Client: How does a binder hold on to a mostly helical surface where exposed hydrophobic side chains lie among serines and charged residues? It has to cover the greasy parts without stranding polar groups away from water. The target is an anti-sigma factor antagonist from a Chloroflexota bacterium, and the design is a 91-residue minibinder.

Target sequence: MVETTQFDKVDVIKASGRIDSHTAPELKEAFDGLLEKKRYSLVIDMSEIDFLSSSGVWVLLETQKRCRRRKRGDLVIASANDNIQKTLDLAGLMHFMKMYEDVDAAVGSF

Starting binder: NPMSEEDKELDLQLKILKDLMKAAEKNLEAFLEALKKGAKEAGVELPEEVVNAVATLVKTGKLTPDQQVFLGLYVIFGGEEAREKVVKAAQ

Backbone model:
């Protein structure tokens, strides 16, 4: 399930459960919709995500690339649990994905 | 500036990730070929010992396609420490 909340120039996308090949398209559609509206300052709230597949990782990276194009913005991560952090570390993404303890900190980074 | 070094590295990671995903869904042989190709694209020459270790872990651990992809990224981008750990784990 994917929900979006707007804080001025920042949008928070909250996803829950498993992000796998079945559910990653829903997440991608949510990001694509925001990018179409020229919303480039994005936070993915991972507080209720318990699994992130390679399909999910691809969506995050592809979206971040689109946000950063021409230095328009970024996609940052909030509230990832230990397992999600290990997944991102194994994928070598910790250097590209800014991670924050909670949504407030992530929104404040913009 | 046409493209930053970080942008080029991200583009490379995206390409390798996608290639590994496609190959892991096919079969082990396709996955190992994508692994070797991705490593070469990243400027990493994987010793045969490392490739064999990956193959062993995929078979004995019955790794899912997702797990195969993450293992592949780990050996390509995790440096010599990661490659040594994988070889040791396969023994």
């Amino acid at each position: 399930m994917v929900e979006t909340t707007q804080f001025d120039k920042v949008d928070v996308i909250k996803a829950s459960g498993r992000i796998d090949s079945h559910t990653a398209p829903e997440l991608k559609e949510a990001f694509d919709g925001l990018l179409e509206k020229k919303r480039y300052s994005l936070v993915i709230d991972m507080s209720e995500i318990d699994f992130l597949s390679s399909s999910g990782v691809w969506v995050l990276l592809e979206t971040q690339k689109r946000c950063r194009r021409r230095k328009r913005g970024d996609l940052v991560i909030a509230s990832a649990n230990d397992n999600i952090q290990k997944t991102l570390d194994l994928a070598g993404l910790m250097h590209f994905m800014k991670m924050y303890e909670d949504v407030d900190a992530a929104v404040g980074s913009f | 500036n046409p493209m930053s070094e970080e942008d080029k590295e991200l583009d490379l990671q995206l390409k390798i990730l996608k290639d590994l995903m496609k190959a892991a869904e096919k079969n082990l042989e396709a996955f190992l070929e994508a692994l070797k190709k991705g490593a070469k694209e990243a400027g990493v020459e994987l010793p045969e010992e490392v490739v064999n270790a990956v193959a062993t872990l995929v078979k004995t651990g019955k790794l899912t396609p997702d797990q195969q992809v993450f293992l592949g990224l780990y050996v390509i981008f995790g440096g010599e420490e990661a490659r040594e750990k994988v070889v040791k784990a396969a023994q």

Consultant: All structures and outcomes here are computed predictions rather than measurements, so real binding may differ. The binder starts with two helices on the target. From helix 1, Leu10, Leu14, Leu17 and Met21 lie along the target's Ser54 to Lys65 stretch, Glu9 and Gln13 touch target Phe96, and Asp11 pairs with target Lys65. From helix 4, Asp66 hydrogen-bonds to target Ser54, while Val69, Phe70, Leu73 and Tyr74 cover the target around Ser54 and Ala91.

Client: What does the first step, Asp11Leu in the binder, do?

Consultant: Its predicted effect is negative. Leucine still touches target Lys65 but cannot form the aspartate's salt bridge, and binder Phe70 loses target Ala91. New packing elsewhere apparently fails to compensate. The starting design remains the incumbent, the best so far, on which each substitution is made.

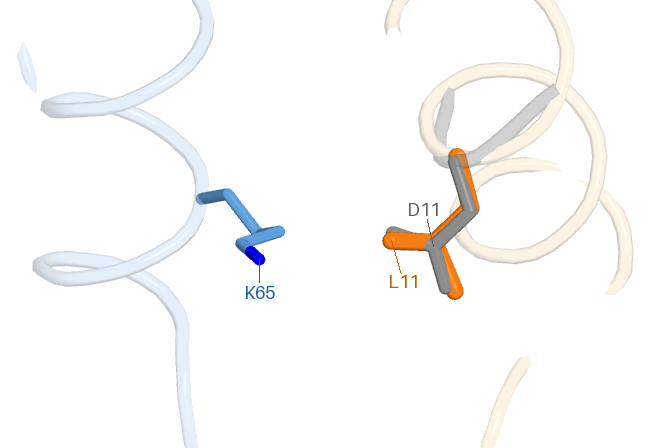
Asp11Leu beside target Lys65, with the old side chain in gray, the new one in orange and the target in blue. Only one of the repeated predictions is pictured each time, with dashes for its possible hydrogen bonds; the discussion ignores those that don't recur across predictions.

Client: And Leu17Glu, further along helix 1?

Consultant: That is predicted to be strongly deleterious. Leu17 rests against target Val57 and Trp58, whereas the glutamate variant cannot be placed reliably on the target. A likely cause is the cost of burying a charge against nonpolar side chains.

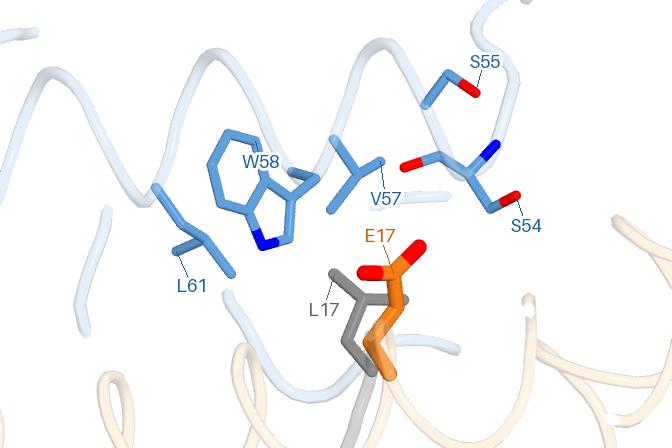
Leu17Glu overlaid on the earlier design's pose, with target Ser54, Ser55, Val57, Trp58 and Leu61.

Client: What about Ser4Thr?

Consultant: It is predicted to be neutral. Neither side chain makes a lasting target contact from this binder loop, so the extra methyl group presumably has little to act on. Ser4 stays.

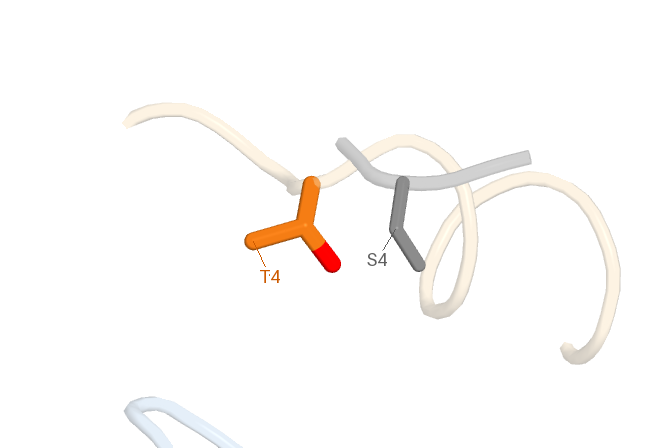
Ser4Thr, with no target residue near enough to draw.

Client: How does Leu10Ile fare?

Consultant: The prediction is neutral. Leucine touches target Leu61 and Lys65, and isoleucine keeps only Lys65. That loss carries no evident cost in this design, but the substitution is not adopted.

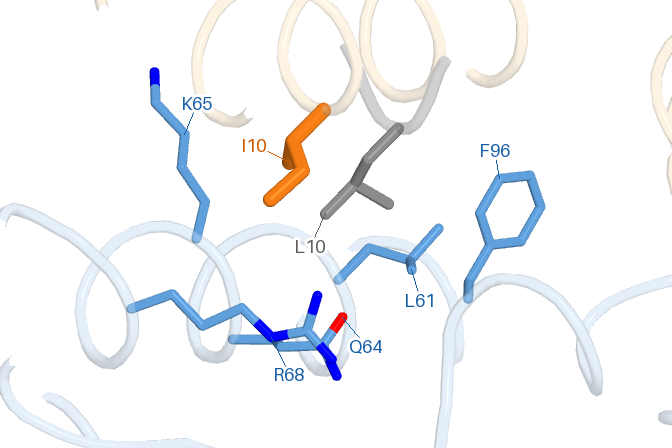
Leu10Ile among target Leu61, Gln64, Lys65, Arg68 and Phe96.

Client: Over on helix 4, what comes of Phe70Met?

Consultant: This step is also predicted to be neutral. The ring spans target Ser53, Ser54, Val57, Thr87 and Ala91, while methionine retains just Ser54 and Ala91. Gains on helix 1, including a hydrogen bond from binder Glu9 to target His95, may offset the smaller footprint. The incumbent keeps Phe70.

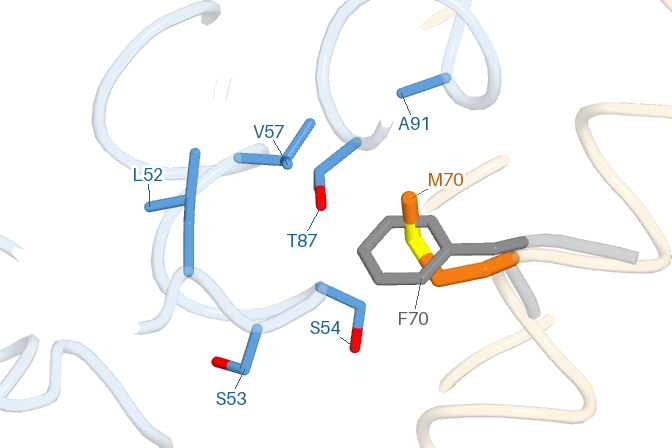
Phe70Met with target Leu52, Ser53, Ser54, Val57, Thr87 and Ala91.

Client: What happens with Asp11Trp?

Consultant: The predicted effect is negative. Tryptophan lies against target Lys65 in place of the salt bridge, and binder Leu10 picks up target Phe96. As with leucine, nonpolar contact seems a poor exchange for a complementary charge.

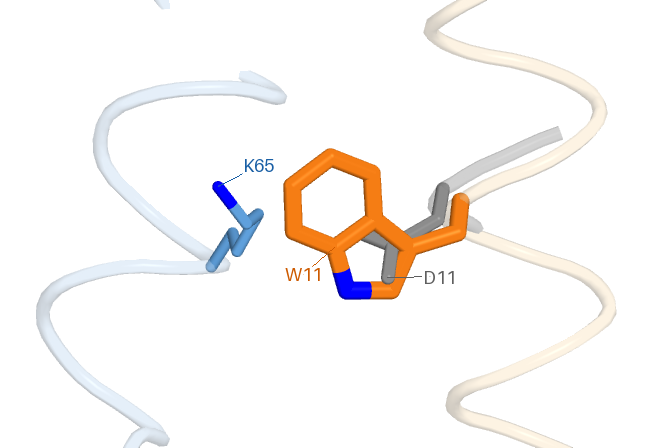
Asp11Trp next to target Lys65.

Client: And the charge reversal Lys8Glu?

Consultant: It comes out neutral in the prediction, and Lys8 stays. Although this position is on helix 1, neither residue engages the target consistently, which may be why the sign of its charge matters little.

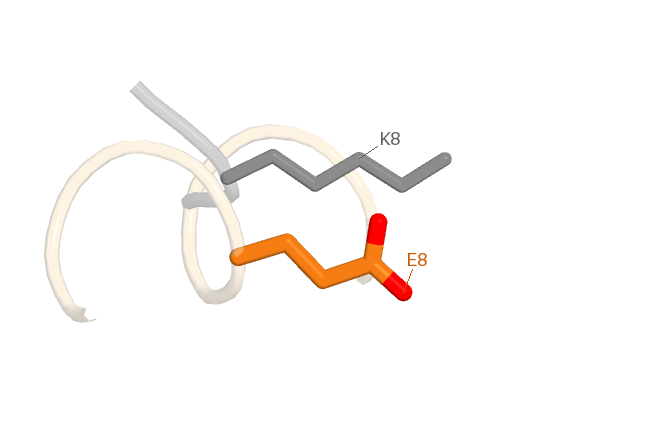
Lys8Glu, with no target residue within drawing range.

Client: What does Leu14Val do?

Consultant: It is predicted to be beneficial, and this variant becomes the incumbent. Leucine contacts target Trp58, Leu61 and Glu62; the shorter valine keeps the first two. Meanwhile binder Leu10 gains target Gln64 and Phe96, and binder Gln13 hydrogen-bonds to the backbone of target Ala91. A smaller side chain may let its neighbours settle more closely.

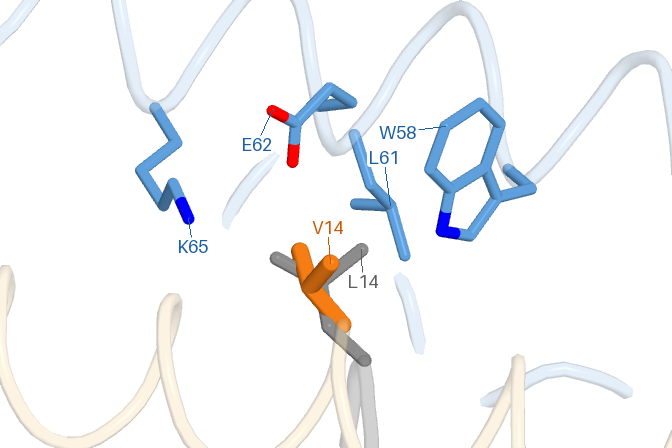
Leu14Val with target Trp58, Leu61, Glu62 and Lys65.

Client: With Val14 in place, how about Met21Asp?

Consultant: The predicted effect is strongly negative. In the incumbent, methionine covers target Ser54, Ser55 and Trp58. Aspartate offers only a hydrogen bond to Ser54, probably too little to repay the lost packing and the removal of water from a carboxylate.

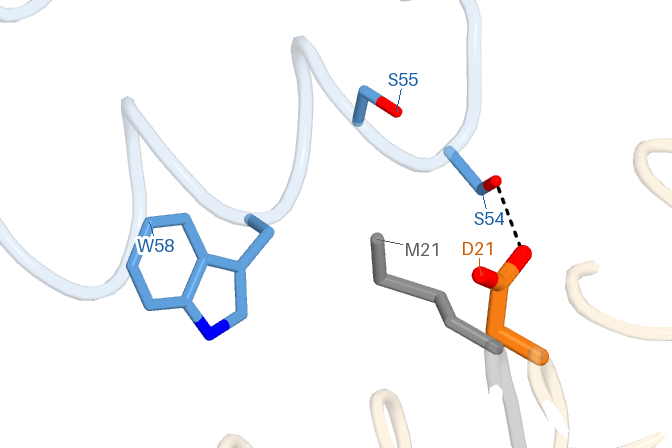
Met21Asp facing target Ser54, Ser55 and Trp58.

Client: What does Leu10Ile do on this background?

Consultant: Here it is predicted to be strongly deleterious. Leu10 now sits among target Leu61, Gln64, Lys65 and Phe96. Isoleucine touches only Arg68 and Phe96, and binder Gln13 loses its bond to target Ala91. A substitution that is neutral in the starting design can thus become costly, perhaps because leucine has more fit to lose.

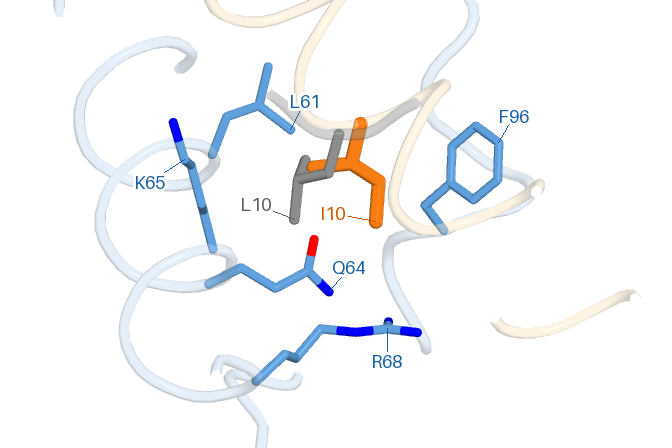
Leu10Ile surrounded by target Leu61, Gln64, Lys65, Arg68 and Phe96.

Client: And Leu10Met?

Consultant: Its predicted effect is negative, though less severe. Methionine reaches target Gln64, Lys65 and Arg68 but misses the hydrophobic Leu61 and Phe96. Binder Glu9 also leaves Phe96, and the Gln13 hydrogen bond disappears. A flexible, unbranched chain does not appear to reproduce leucine's fit.

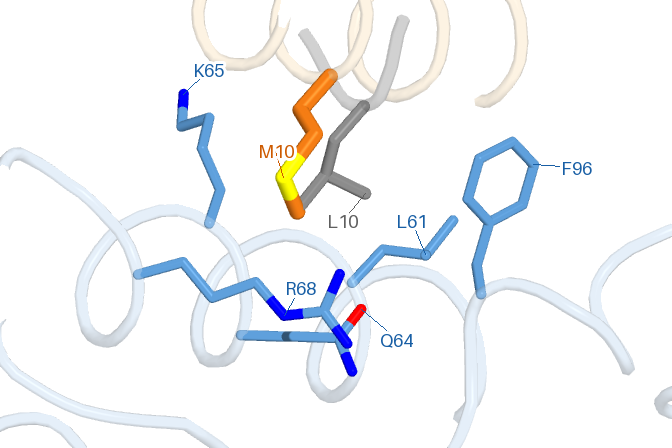
Leu10Met with target Leu61, Gln64, Lys65, Arg68 and Phe96.

Client: What is the outcome for Leu12Val?

Consultant: The predicted effect is positive, so the incumbent now carries Leu12Val/Leu14Val. Neither leucine nor valine holds a steady contact with the target from this helix 1 position, and the contacts do not explain the gain.

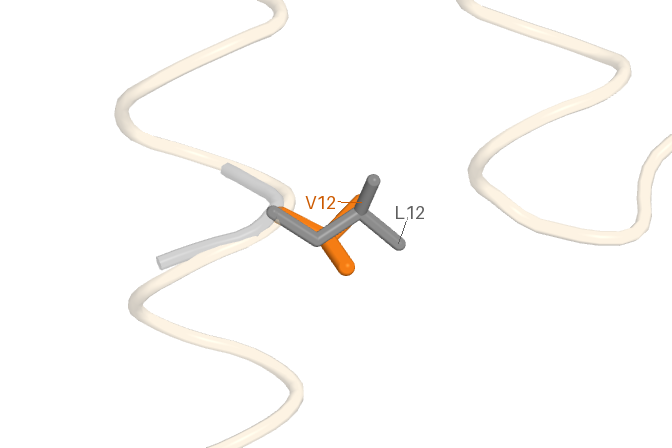
Leu12Val, with no target residue close enough to show.

Client: How does Leu17Phe compare with that incumbent?

Consultant: It is predicted to be deleterious. Phenylalanine keeps leucine's contacts with target Val57 and Trp58 and adds Ser54, while binder Val14 gains contacts with target Trp58 and Glu62. More contact is not necessarily better; the ring may be an awkward shape for this spot.

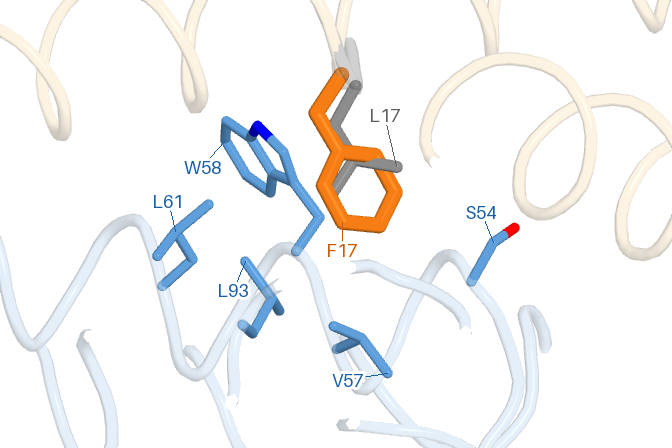
Leu17Phe against target Ser54, Val57, Trp58, Leu61 and Leu93.

Client: What about Glu9Asp?

Consultant: This step has a negative predicted effect. In the incumbent, Glu9 hydrogen-bonds to target His95 and leans on Phe96. Aspartate keeps Phe96 but loses the bond, plausibly because it is one methylene shorter. Binder Glu6 also loses target Phe96. The salt bridge from binder Asp11 to target Lys65, absent in this incumbent, returns without rescuing the variant.

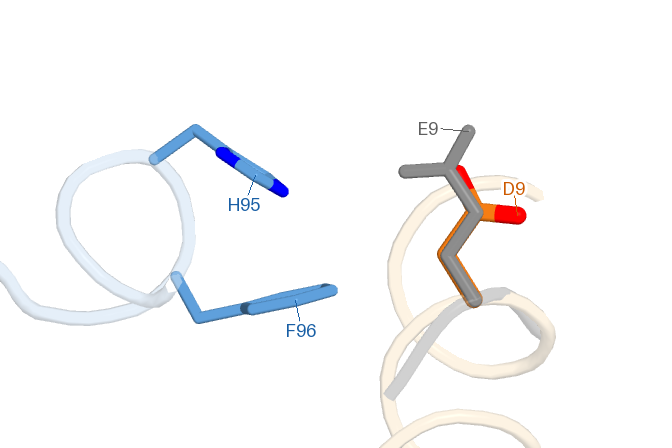
Glu9Asp beside target His95 and Phe96.

Client: And Leu10Ile with both valines present?

Consultant: The predicted effect is again strongly negative. Isoleucine keeps target Lys65 and adds Arg68, but gives up Leu61, Gln64 and Phe96, and binder Gln13 loses target Leu93. Branching next to the backbone seems to suit this position poorly once Val14 is present.

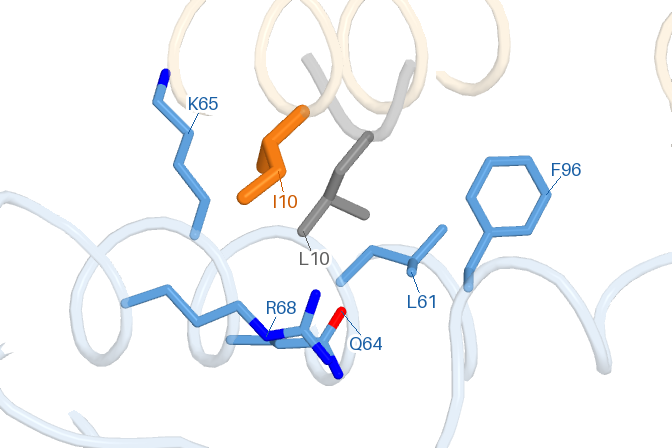
Leu10Ile near target Leu61, Gln64, Lys65, Arg68 and Phe96.

Client: What does Phe77Trp do on helix 4?

Consultant: It is predicted to be neutral. Phenylalanine only grazes target Ala91 and Gly92, and the larger tryptophan settles against Gly92. The binder's Asp11 salt bridge reappears too, but there is no net gain, and Phe77 stays.

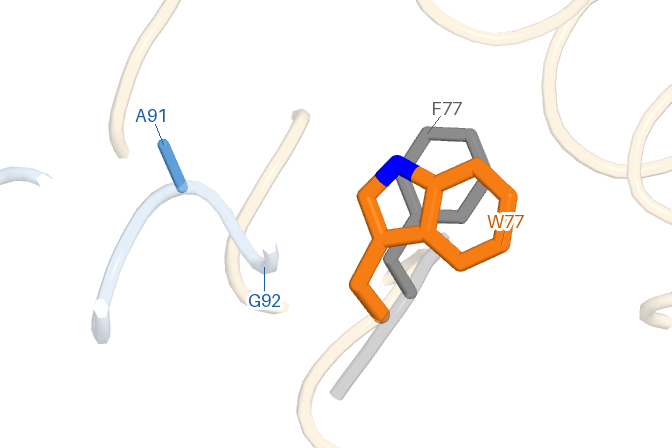
Phe77Trp by target Ala91 and Gly92.

Client: How about Asp7Tyr, on helix 1?

Consultant: That substitution is predicted to be deleterious. Aspartate just brushes target Arg68, whereas tyrosine lies against Lys65. Binder Met3 gains target Lys71 and the Asp11 salt bridge forms, so the contacts give no clear explanation. Removing a negative charge near this basic stretch of the target may be the cost.

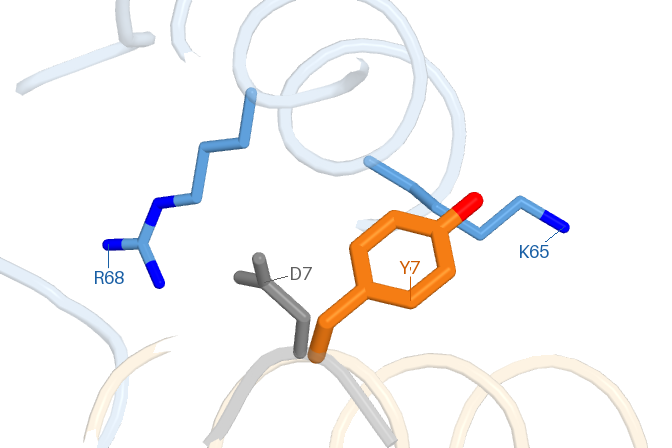
Asp7Tyr with target Lys65 and Arg68.

Client: What follows from Gln13Arg?

Consultant: It is predicted to be beneficial and joins the incumbent. Glutamine hydrogen-bonds to the backbone of target Ala91 and touches Leu93 and Phe96. Arginine bonds to the backbone of Gly92 instead, keeping Phe96. Its long chain and hydrogen-donating tip may suit the backbone carbonyl there. Binder Asp11 also regains its salt bridge, and Val14 picks up target Trp58 and Glu62.

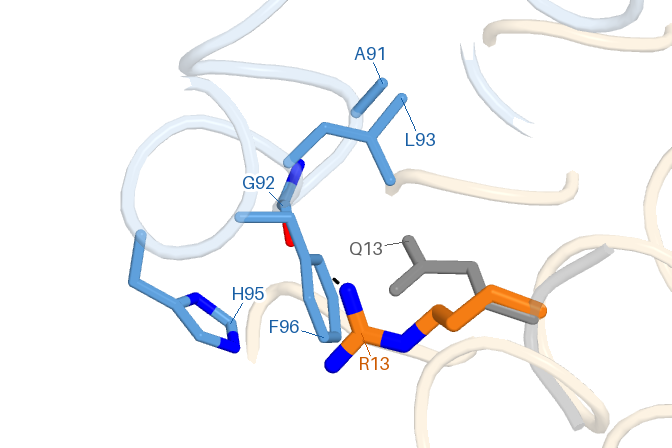
Gln13Arg among target Ala91, Gly92, Leu93, His95 and Phe96.

Client: And Asp11Gln?

Consultant: Its predicted effect is strongly negative. Aspartate both touches target Lys65 and forms a salt bridge with it; glutamine keeps only the touch. With leucine, tryptophan and a neutral polar residue all faring worse, charge is the likeliest thing this position contributes.

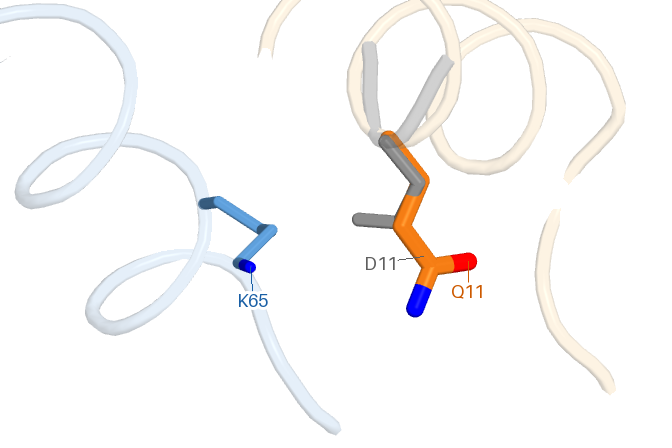
Asp11Gln alongside target Lys65.

Client: Which design comes out best overall?

Consultant: The one carrying Leu12Val/Gln13Arg/Leu14Val. Their combined predicted effect relative to the start is strongly positive, and the interface is modelled with confidence.

Final binder: NPMSEEDKELDVRVKILKDLMKAAEKNLEAFLEALKKGAKEAGVELPEEVVNAVATLVKTGKLTPDQQVFLGLYVIFGGEEAREKVVKAAQ

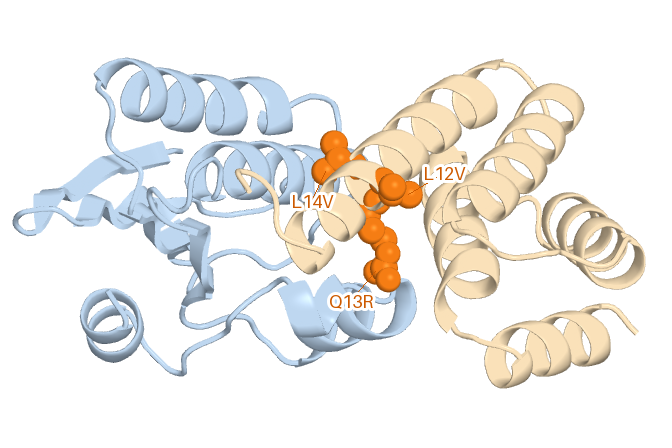
The final complex, with the target in pale blue, the binder in pale orange and the Leu12Val/Gln13Arg/Leu14Val side chains as orange spheres.

Client: So what does this target want from a binder?

Consultant: The predictions favor a hydrophobic stripe of carefully sized side chains on helix 1. That means Leu10 against target Leu61 and Phe96, a small Val14 against target Trp58 and Leu61, Leu17 over target Val57 and Trp58, and Met21 across target Ser54, Ser55 and Trp58.

Around it, they favor polar residues with suitable charge and reach: Asp11 for target Lys65, Arg13 for the target's Gly92 backbone, and glutamate over aspartate at binder position 9. Valine is preferred at binder position 12, for no reason visible at the interface. Helix 4 supplies Asp66 for hydrogen bonds to target Ser54, plus nonpolar cover from Val69, Phe70, Leu73 and Tyr74. Of these, only position 70 is varied, and it tolerates methionine.

The predictions disfavor acids at binder positions 17 and 21, uncharged residues at 11, phenylalanine at 17, tyrosine at 7 and, once Val14 is present, isoleucine or methionine at 10.